# Fitting a helical minibinder to ribosomal protein bL28

The starting design was a 94-residue minibinder that laid its second and third helices across the strands of large ribosomal subunit protein bL28, with the third also reaching a target helix.

Target sequence: MSRVCEITGKSPMTGNNVSHSQRHTKRRFLPNLQEKSMFSETLNRMVSLRLSTNAMRTIDKFGGFDAFMLNVKNRNTETFSTAAKRLRKLVIKKSSEEN

Starting binder: MSEATIRAFLREADAAEREIKRVRRAVAGYDDPILKGNIDEQLRFIAKYRAGLRRALAGVDQGVPDDVATDLRYQRFQMRMLQAWIVKKGRELQ

Folding the sequences together gives this model.
């Protein structure tokens, strides 16, 4: 079971540890991750990935899911999940076929 | 995020649902599984989005948390993108 962001690879449980009297409650370390649906005009469908708010904001900065996948640098895709890498490959392939 | 904004988004979602249902009826006789699948997906998406808006409205007096407001605006953006695609494809098919 994957509890990490499919774009950044980050999990709050692997990041910052809070040191105080409530150490026993794991709810403070649960990732703020939700399945997020994004429309891909290139793929003509909604795609879903488990994303942090930071990843959503990054995708939005690029101008949406397709723009992000086409313009993100290869070195920055090393943290992508298998599903995210597959979606990127599909977007790139479909976009080049339409040129 | 203000109460007025949430209520405006709810009205927008209701209008979007009505429009999608009109497209669904208009294209029922055509064989286009991608379009029909996206229509079903949009109706599910609108229902989830509307439920989120209603939860935010119920708690608006205590303030809508920033991450909740950000997520709702993100959902609105995605809803509007798929809406436009469906309306366009429905017109092209007819």
């Amino acid at each position: 079971m994957s509890r990490v962001c499919e774009i950044t690879g980050k999990s709050p449980m692997t990041g910052n540890n809070v040191s105080h009297s409530q150490r026993h409650t794991k709810r403070r370390f649960l990732p703020n991750l939700q399945e997020k649906s994004m429309f891909s005009e290139t793929l003509n469908r909604m795609v879903s990935l488990r994303l942090s708010t930071n990843a959503m904001r990054t995708i939005d900065k690029f101008g949406g899911f397709d723009a992000f996948m086409l313009n993100v640098k290869n070195r920055n895709t090393e943290t992508f999940s298998t599903a995210a890498k597959r979606l990127r490959k599909l977007v790139i392939k479909k976009s080049s076929e339409e040129n | 995020m203000s109460e007025a904004t949430i209520r405006a988004f709810l009205r927008e979602a209701d209008a979007a649902e009505r429009e999608i249902k009109r497209v669904r009826r208009a294209v029922a006789g055509y064989d286009d599984p991608i379009l029909k699948g996206n229509i079903d997906e949009q109706l599910r998406f609108i229902a989830k989005y509307r439920a989120g808006l209603r939860r935010a409205l119920a708690g608006v007096d205590q303030g809508v948390p920033d991450d909740v407001a950000t997520d709702l605006r993100y959902q609105r953006f995605q809803m509007r993108m798929l809406q436009a695609w469906i309306v366009k494809k429905g017109r092209e098919l007819q």

On the binder's second helix, N38 hydrogen-bonded to the target backbone, while E41 and F45 leaned on target M46. On its third, Y74, Q78, M81, L82 and W85 covered a greasy patch around target M38 and F39, and D71 formed a salt bridge with target K36. Every structure and outcome here was computed, and none was measured in a lab.

## The patch around target F39

With F45H+L82W, the binder's predicted hold on the target loosened sharply. Binder F45 had rested on target S37 and M46, and L82 on F39 and M46, but this candidate could not be placed reliably. Histidine is more polar than phenylalanine and tryptophan much bulkier than leucine, so either swap could have spoiled the fit.

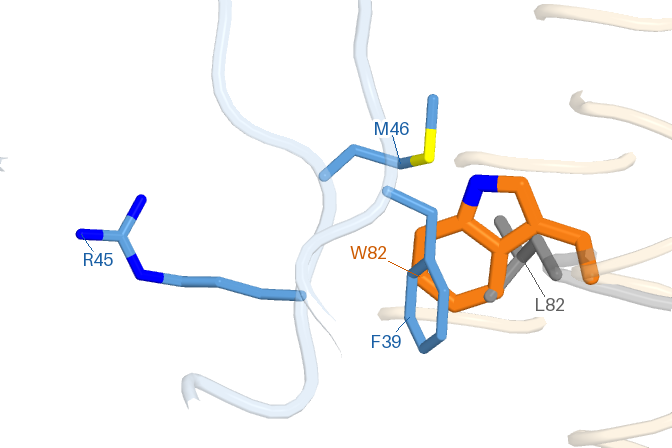
L82W overlaid on the earlier pose near target F39, R45 and M46, with the old side chain gray, the new one orange and the target's residues blue. Here and below, any dashes link polar atoms that lie close in one sampled model; the description keeps to bonds found in a majority of the models.

Once W85L was introduced, the design became a far weaker binder in the prediction. The tryptophan had covered target F39 and N44 and hydrogen-bonded to the latter. No dependable pose emerged with leucine, which offers neither a broad ring nor a side-chain hydrogen bond.

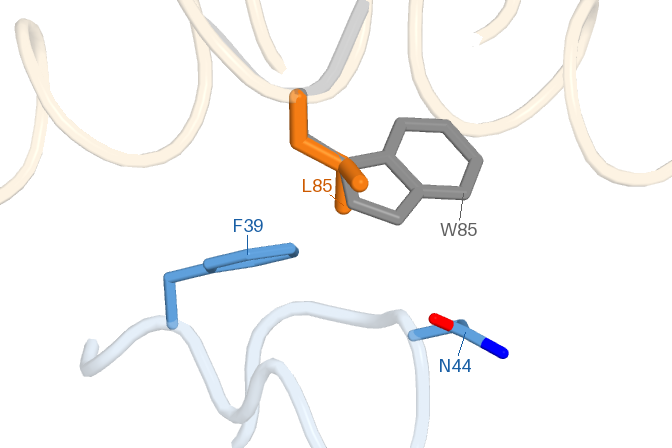
W85L overlaid on the earlier pose beside target F39 and N44.

## Along the target's strands

For D71S+Q78N, the computed verdict was a greatly improved binder, and it became the current lead. Binder S71 replaced the salt bridge to target K36 with a hydrogen bond and also touched M56. N78, like the glutamine before it, met target M38 and bonded to the backbone of F39.

Elsewhere, binder T70 gained contact with target T53 and a hydrogen bond to R57, and binder Y74 reached target I59. Shorter side chains may have let the helix settle closer, though neither swap can be credited alone.

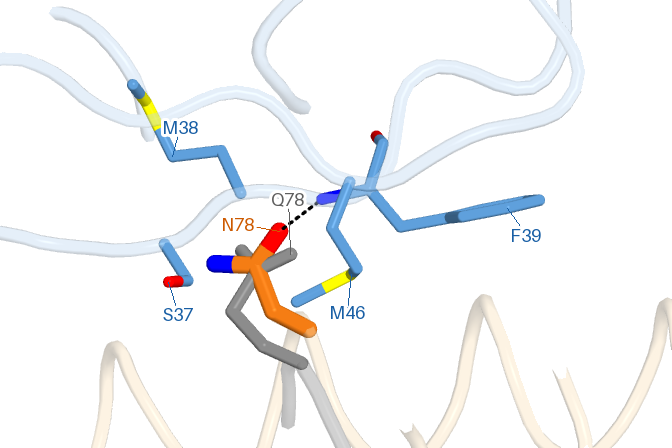
Q78N among target S37, M38, F39 and M46.

N38Y, made on this new lead, strongly disfavored predicted binding. The asparagine had hydrogen-bonded to the backbone of target N44, and tyrosine left the complex unresolved. Its long ring probably could not put a polar group in the same place.

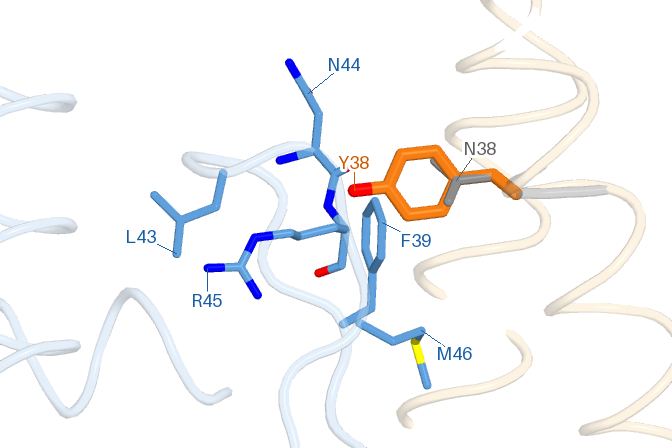
N38Y overlaid on the earlier pose near target F39, N44 and M46.

With E41N+N78H, the modelled grip slackened greatly. Binder E41 had lain against target M46, while N78 held the backbone of target F39. No trustworthy pose remained to show whether shortening the first residue or reshaping the second mattered more.

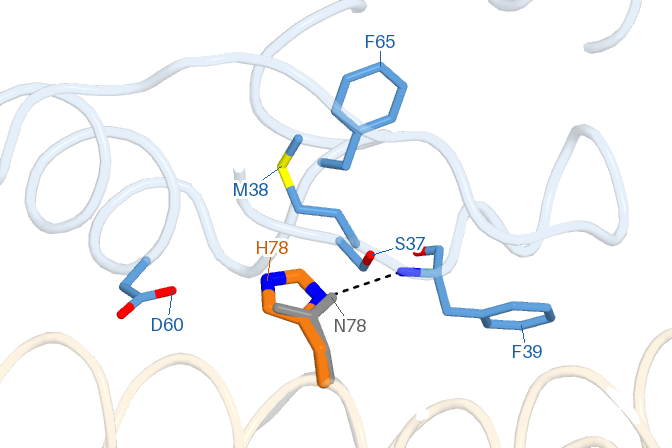
N78H with target M38, F39, D60 and F65.

Once N78I+M81I went in, the candidate was predicted to bind far more weakly, and its placement became uncertain. Isoleucine cannot make N78's side-chain hydrogen bond, and it is less flexible than binder M81, which had rested on target F39. Branching near the backbone may also have strained the helix.

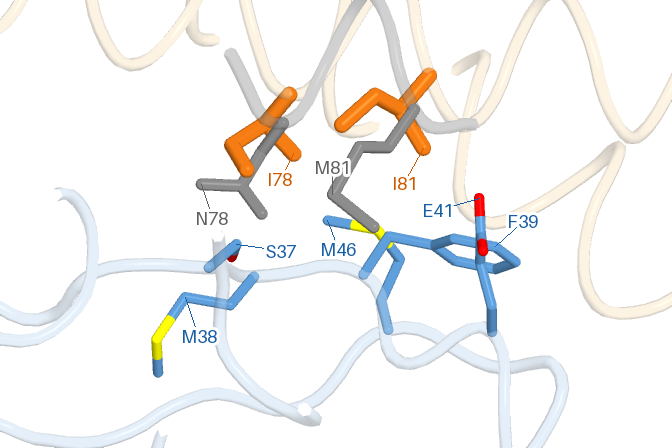
N78I+M81I near target M38, F39, E41 and M46.

The predicted verdict on E41R+F45L was a badly impaired binder, without a settled pose. Both original residues had touched target M46. One swap reversed a charge and the other removed an aromatic ring, and either might have disturbed the packing around that methionine.

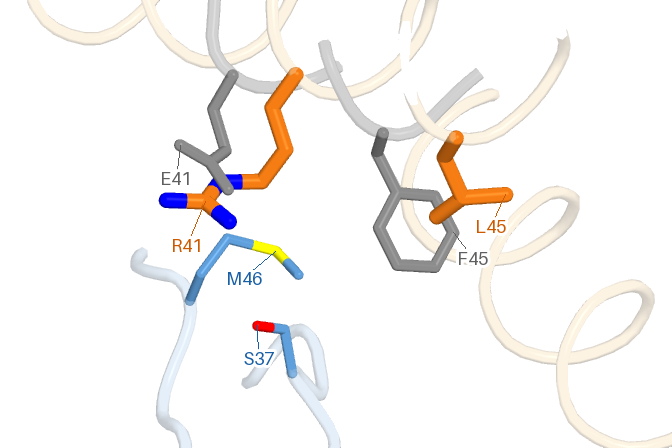
E41R+F45L beside target S37 and M46.

N78Y+L82V weighed heavily against binding in the prediction. A large ring replaced the asparagine beside target M38, while the leucine touching target F39 and M46 became a shorter valine. With no reliable arrangement to inspect, this candidate alone could not separate the two effects.

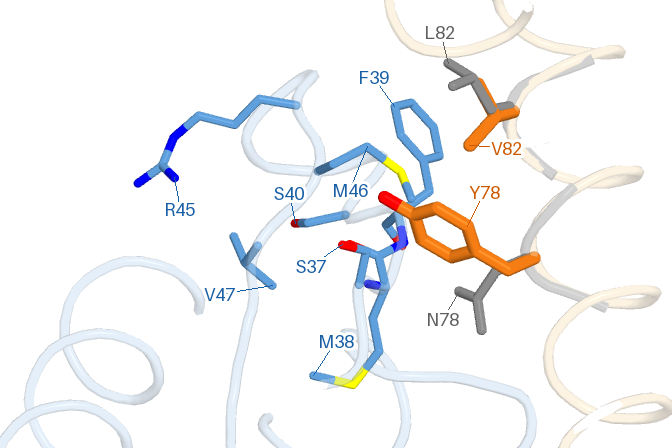
N78Y+L82V overlaid on the earlier pose near target M38, F39 and M46.

## From the strands to the target's helices and loop

With F45H+D66T, the expected hold weakened sharply, leaving no clear binding mode. Binder D66 had formed a salt bridge with target R57, which neutral threonine cannot reproduce. F45H again put a more polar ring at the position facing target M46, and either change could have been costly.

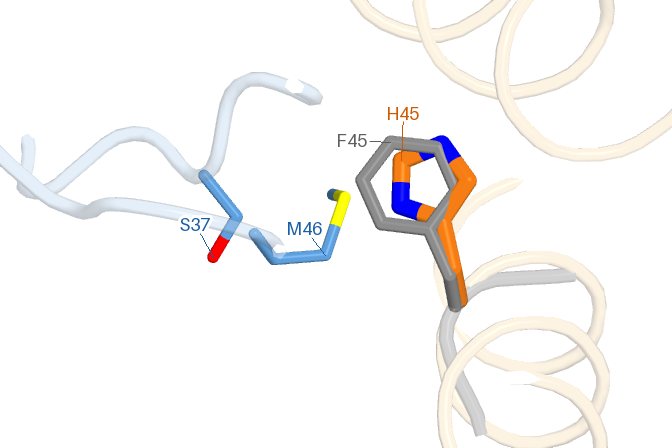
F45H overlaid on the earlier pose next to target S37 and M46.

Once F77I+L82V was introduced, computed binding became far weaker and the pose doubtful. Binder F77 had lain over target loop residues G63 and G64, where the lack of side chains lets a flat ring approach the backbone. Isoleucine may have suited that surface poorly, and valine may have fallen short of target F39 and M46.

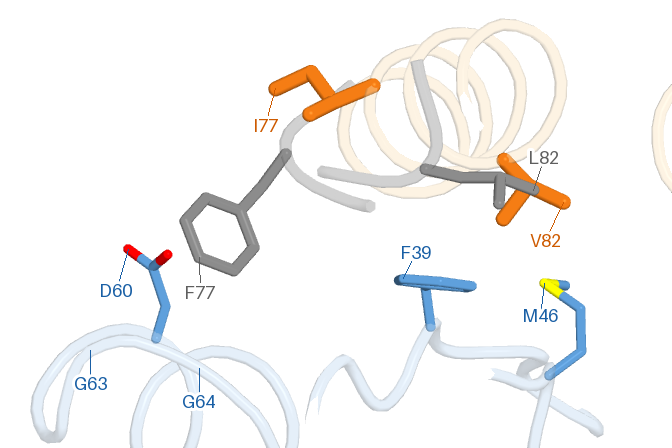
F77I+L82V with target F39, M46, G63 and G64.

For N78Y alone, the predicted verdict was an improved binder, which became the current lead. Tyrosine kept the contact with target M38, nestled against F39 and F65, and hydrogen-bonded to the backbone of F65 instead of F39. Its ring apparently filled a hydrophobic space while its hydroxyl found a partner. The comparison also pointed to L82V as the liability in N78Y+L82V.

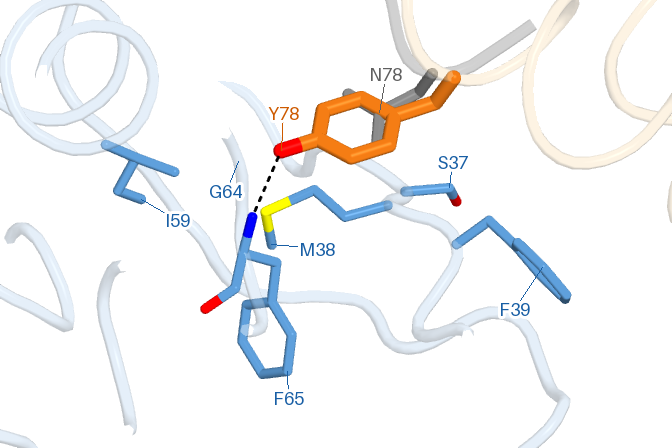
N78Y among target M38, F39, I59 and F65.

F77L strongly disfavored modelled binding. In the current lead, binder F77 had rested on target G64, and leucine gave no convincing complex. Since leucine is also hydrophobic, the ring's flat shape or reach probably mattered.

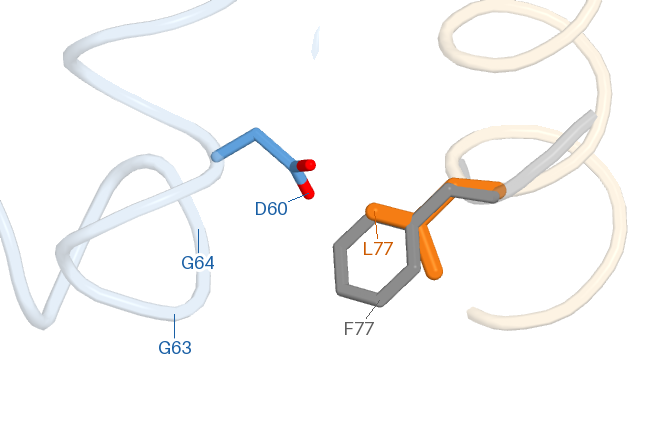
F77L overlaid on the earlier pose near target D60, G63 and G64.

## The polar rim and the patch around target M38

With N38S, the predicted hold loosened greatly, and the binder could not be positioned with confidence. Serine can form hydrogen bonds but may be too short to reach the backbone of target N44. Together with N38Y, this suggested a need for asparagine's particular geometry.

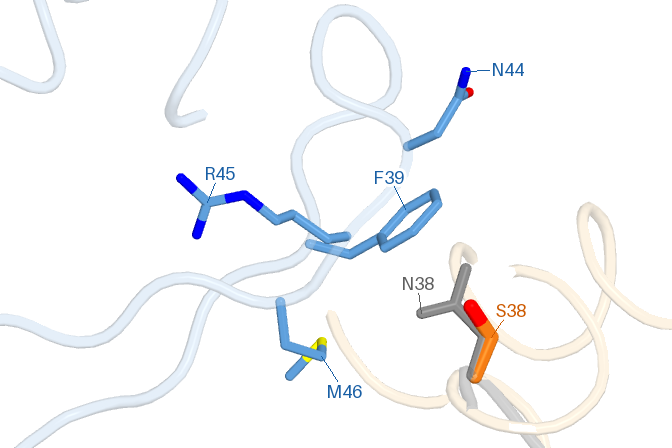
N38S overlaid on the earlier pose beside target F39, N44, R45 and M46.

Once Y74F+K88R was introduced, the design became a tighter predicted binder and took over as the current lead. Binder F74 kept tyrosine's contacts with target M38, L51, M56 and I59 and added K36, while binder D67 gained a hydrogen bond to target N32. Dropping a hydroxyl plausibly suited this oily pocket. Position 88 made no lasting target contact before or after, but the swaps were not tested separately.

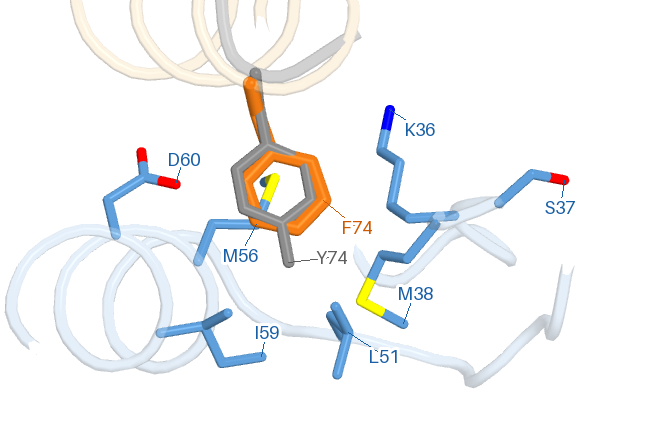
Y74F surrounded by target K36, M38, L51, M56 and I59.

The computed verdict on D66E+M81R was a roughly equivalent binder, so neither swap was kept. Binder E66 only grazed target R57, where aspartate had made a salt bridge. Meanwhile, R81 traded methionine's contact with target F39 for a salt bridge to the target's own E41. Gains and losses may have cancelled.

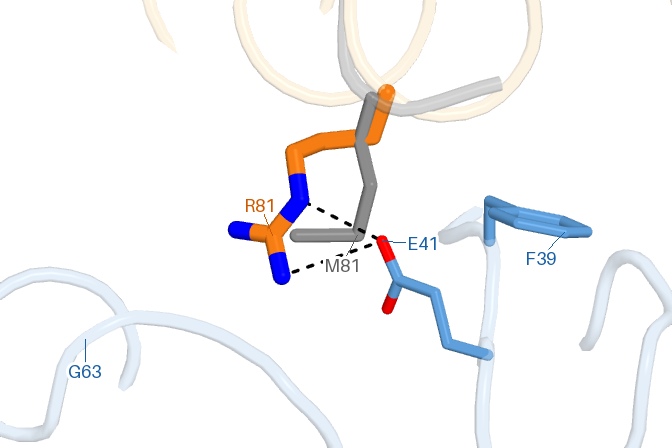
M81R near target F39, E41 and G63.

F74Y+Y78D worked strongly against predicted binding and yielded no credible pose. It restored the hydroxyl at binder position 74 and replaced the ring against target M38, F39 and F65 with a short, charged side chain. Burying that charge would probably be costly, though its share was not isolated.

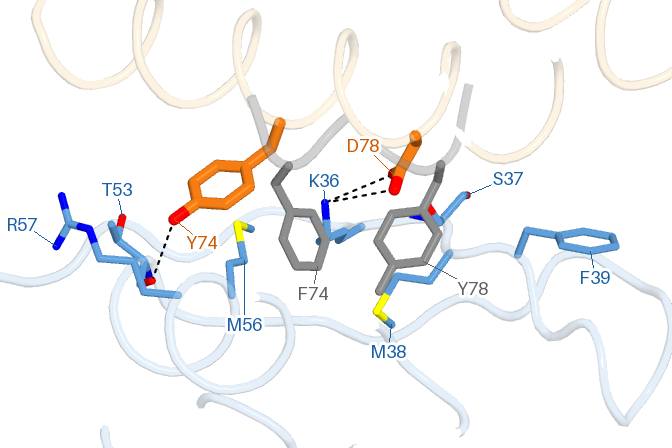
F74Y+Y78D with target K36, M38, F39 and M56.

With Y78V+R88Y, the modelled hold loosened, and the current lead stood. Binder V78 touched target M38 and M46 but lost F39 and F65, including the backbone hydrogen bond. Binder F77 gained target G63, while D67 lost its bond to target N32 and M81 slipped off target F39. Position 88 still had no persistent contact, making the missing ring at 78 the likelier explanation.

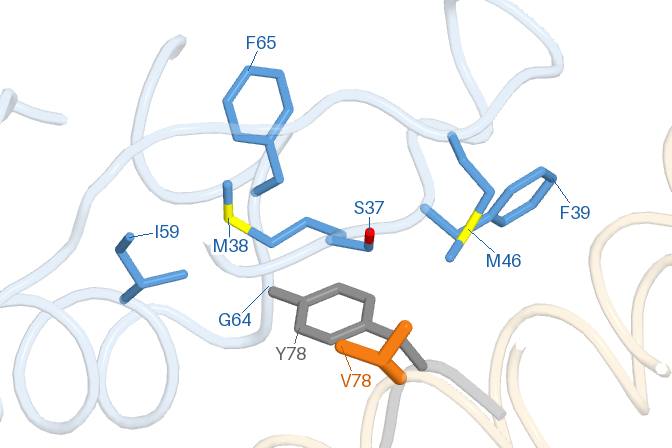
Y78V among target M38, F39, M46 and F65.

## The whole interface

The best design carried D71S+Y74F+Q78Y+K88R relative to the start. It was predicted to bind far better than the starting design, with a confidently modelled interface.

Final binder: MSEATIRAFLREADAAEREIKRVRRAVAGYDDPILKGNIDEQLRFIAKYRAGLRRALAGVDQGVPDDVATSLRFQRFYMRMLQAWIVRKGRELQ

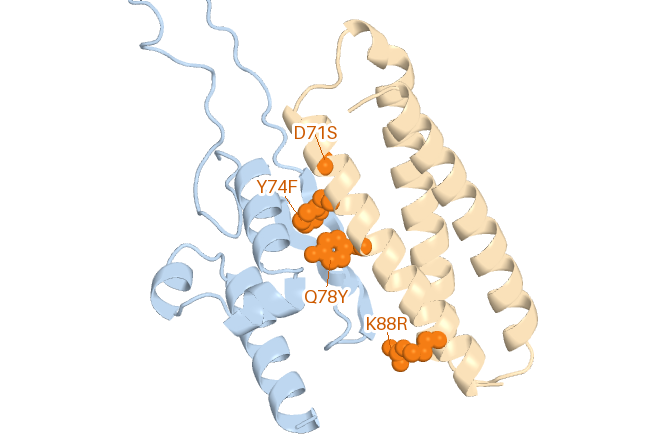
The whole final complex, with the target pale blue, the binder pale orange and the side chains that differ from the start as orange spheres.

The predictions favored a row of aromatic side chains on the binder's third helix: F74 in the pocket of target M38, L51, M56 and I59, F77 over the glycine loop, Y78 reaching target F65, and W85 against target F39 and N44. Leucine suited binder position 82, and E41 and F45 remained against target M46, although those two were only changed in paired swaps.

Around that core, the favored design used short polar residues: binder N38 for the backbone of target N44, D66 for R57, D67 for N32 and S71 for K36. The predictions argued against replacing the rings at 77 or 85 with leucine, trimming L82 to valine or resizing N38. With less certainty, they also discouraged histidine or leucine at 45 and a short branched or acidic residue at 78.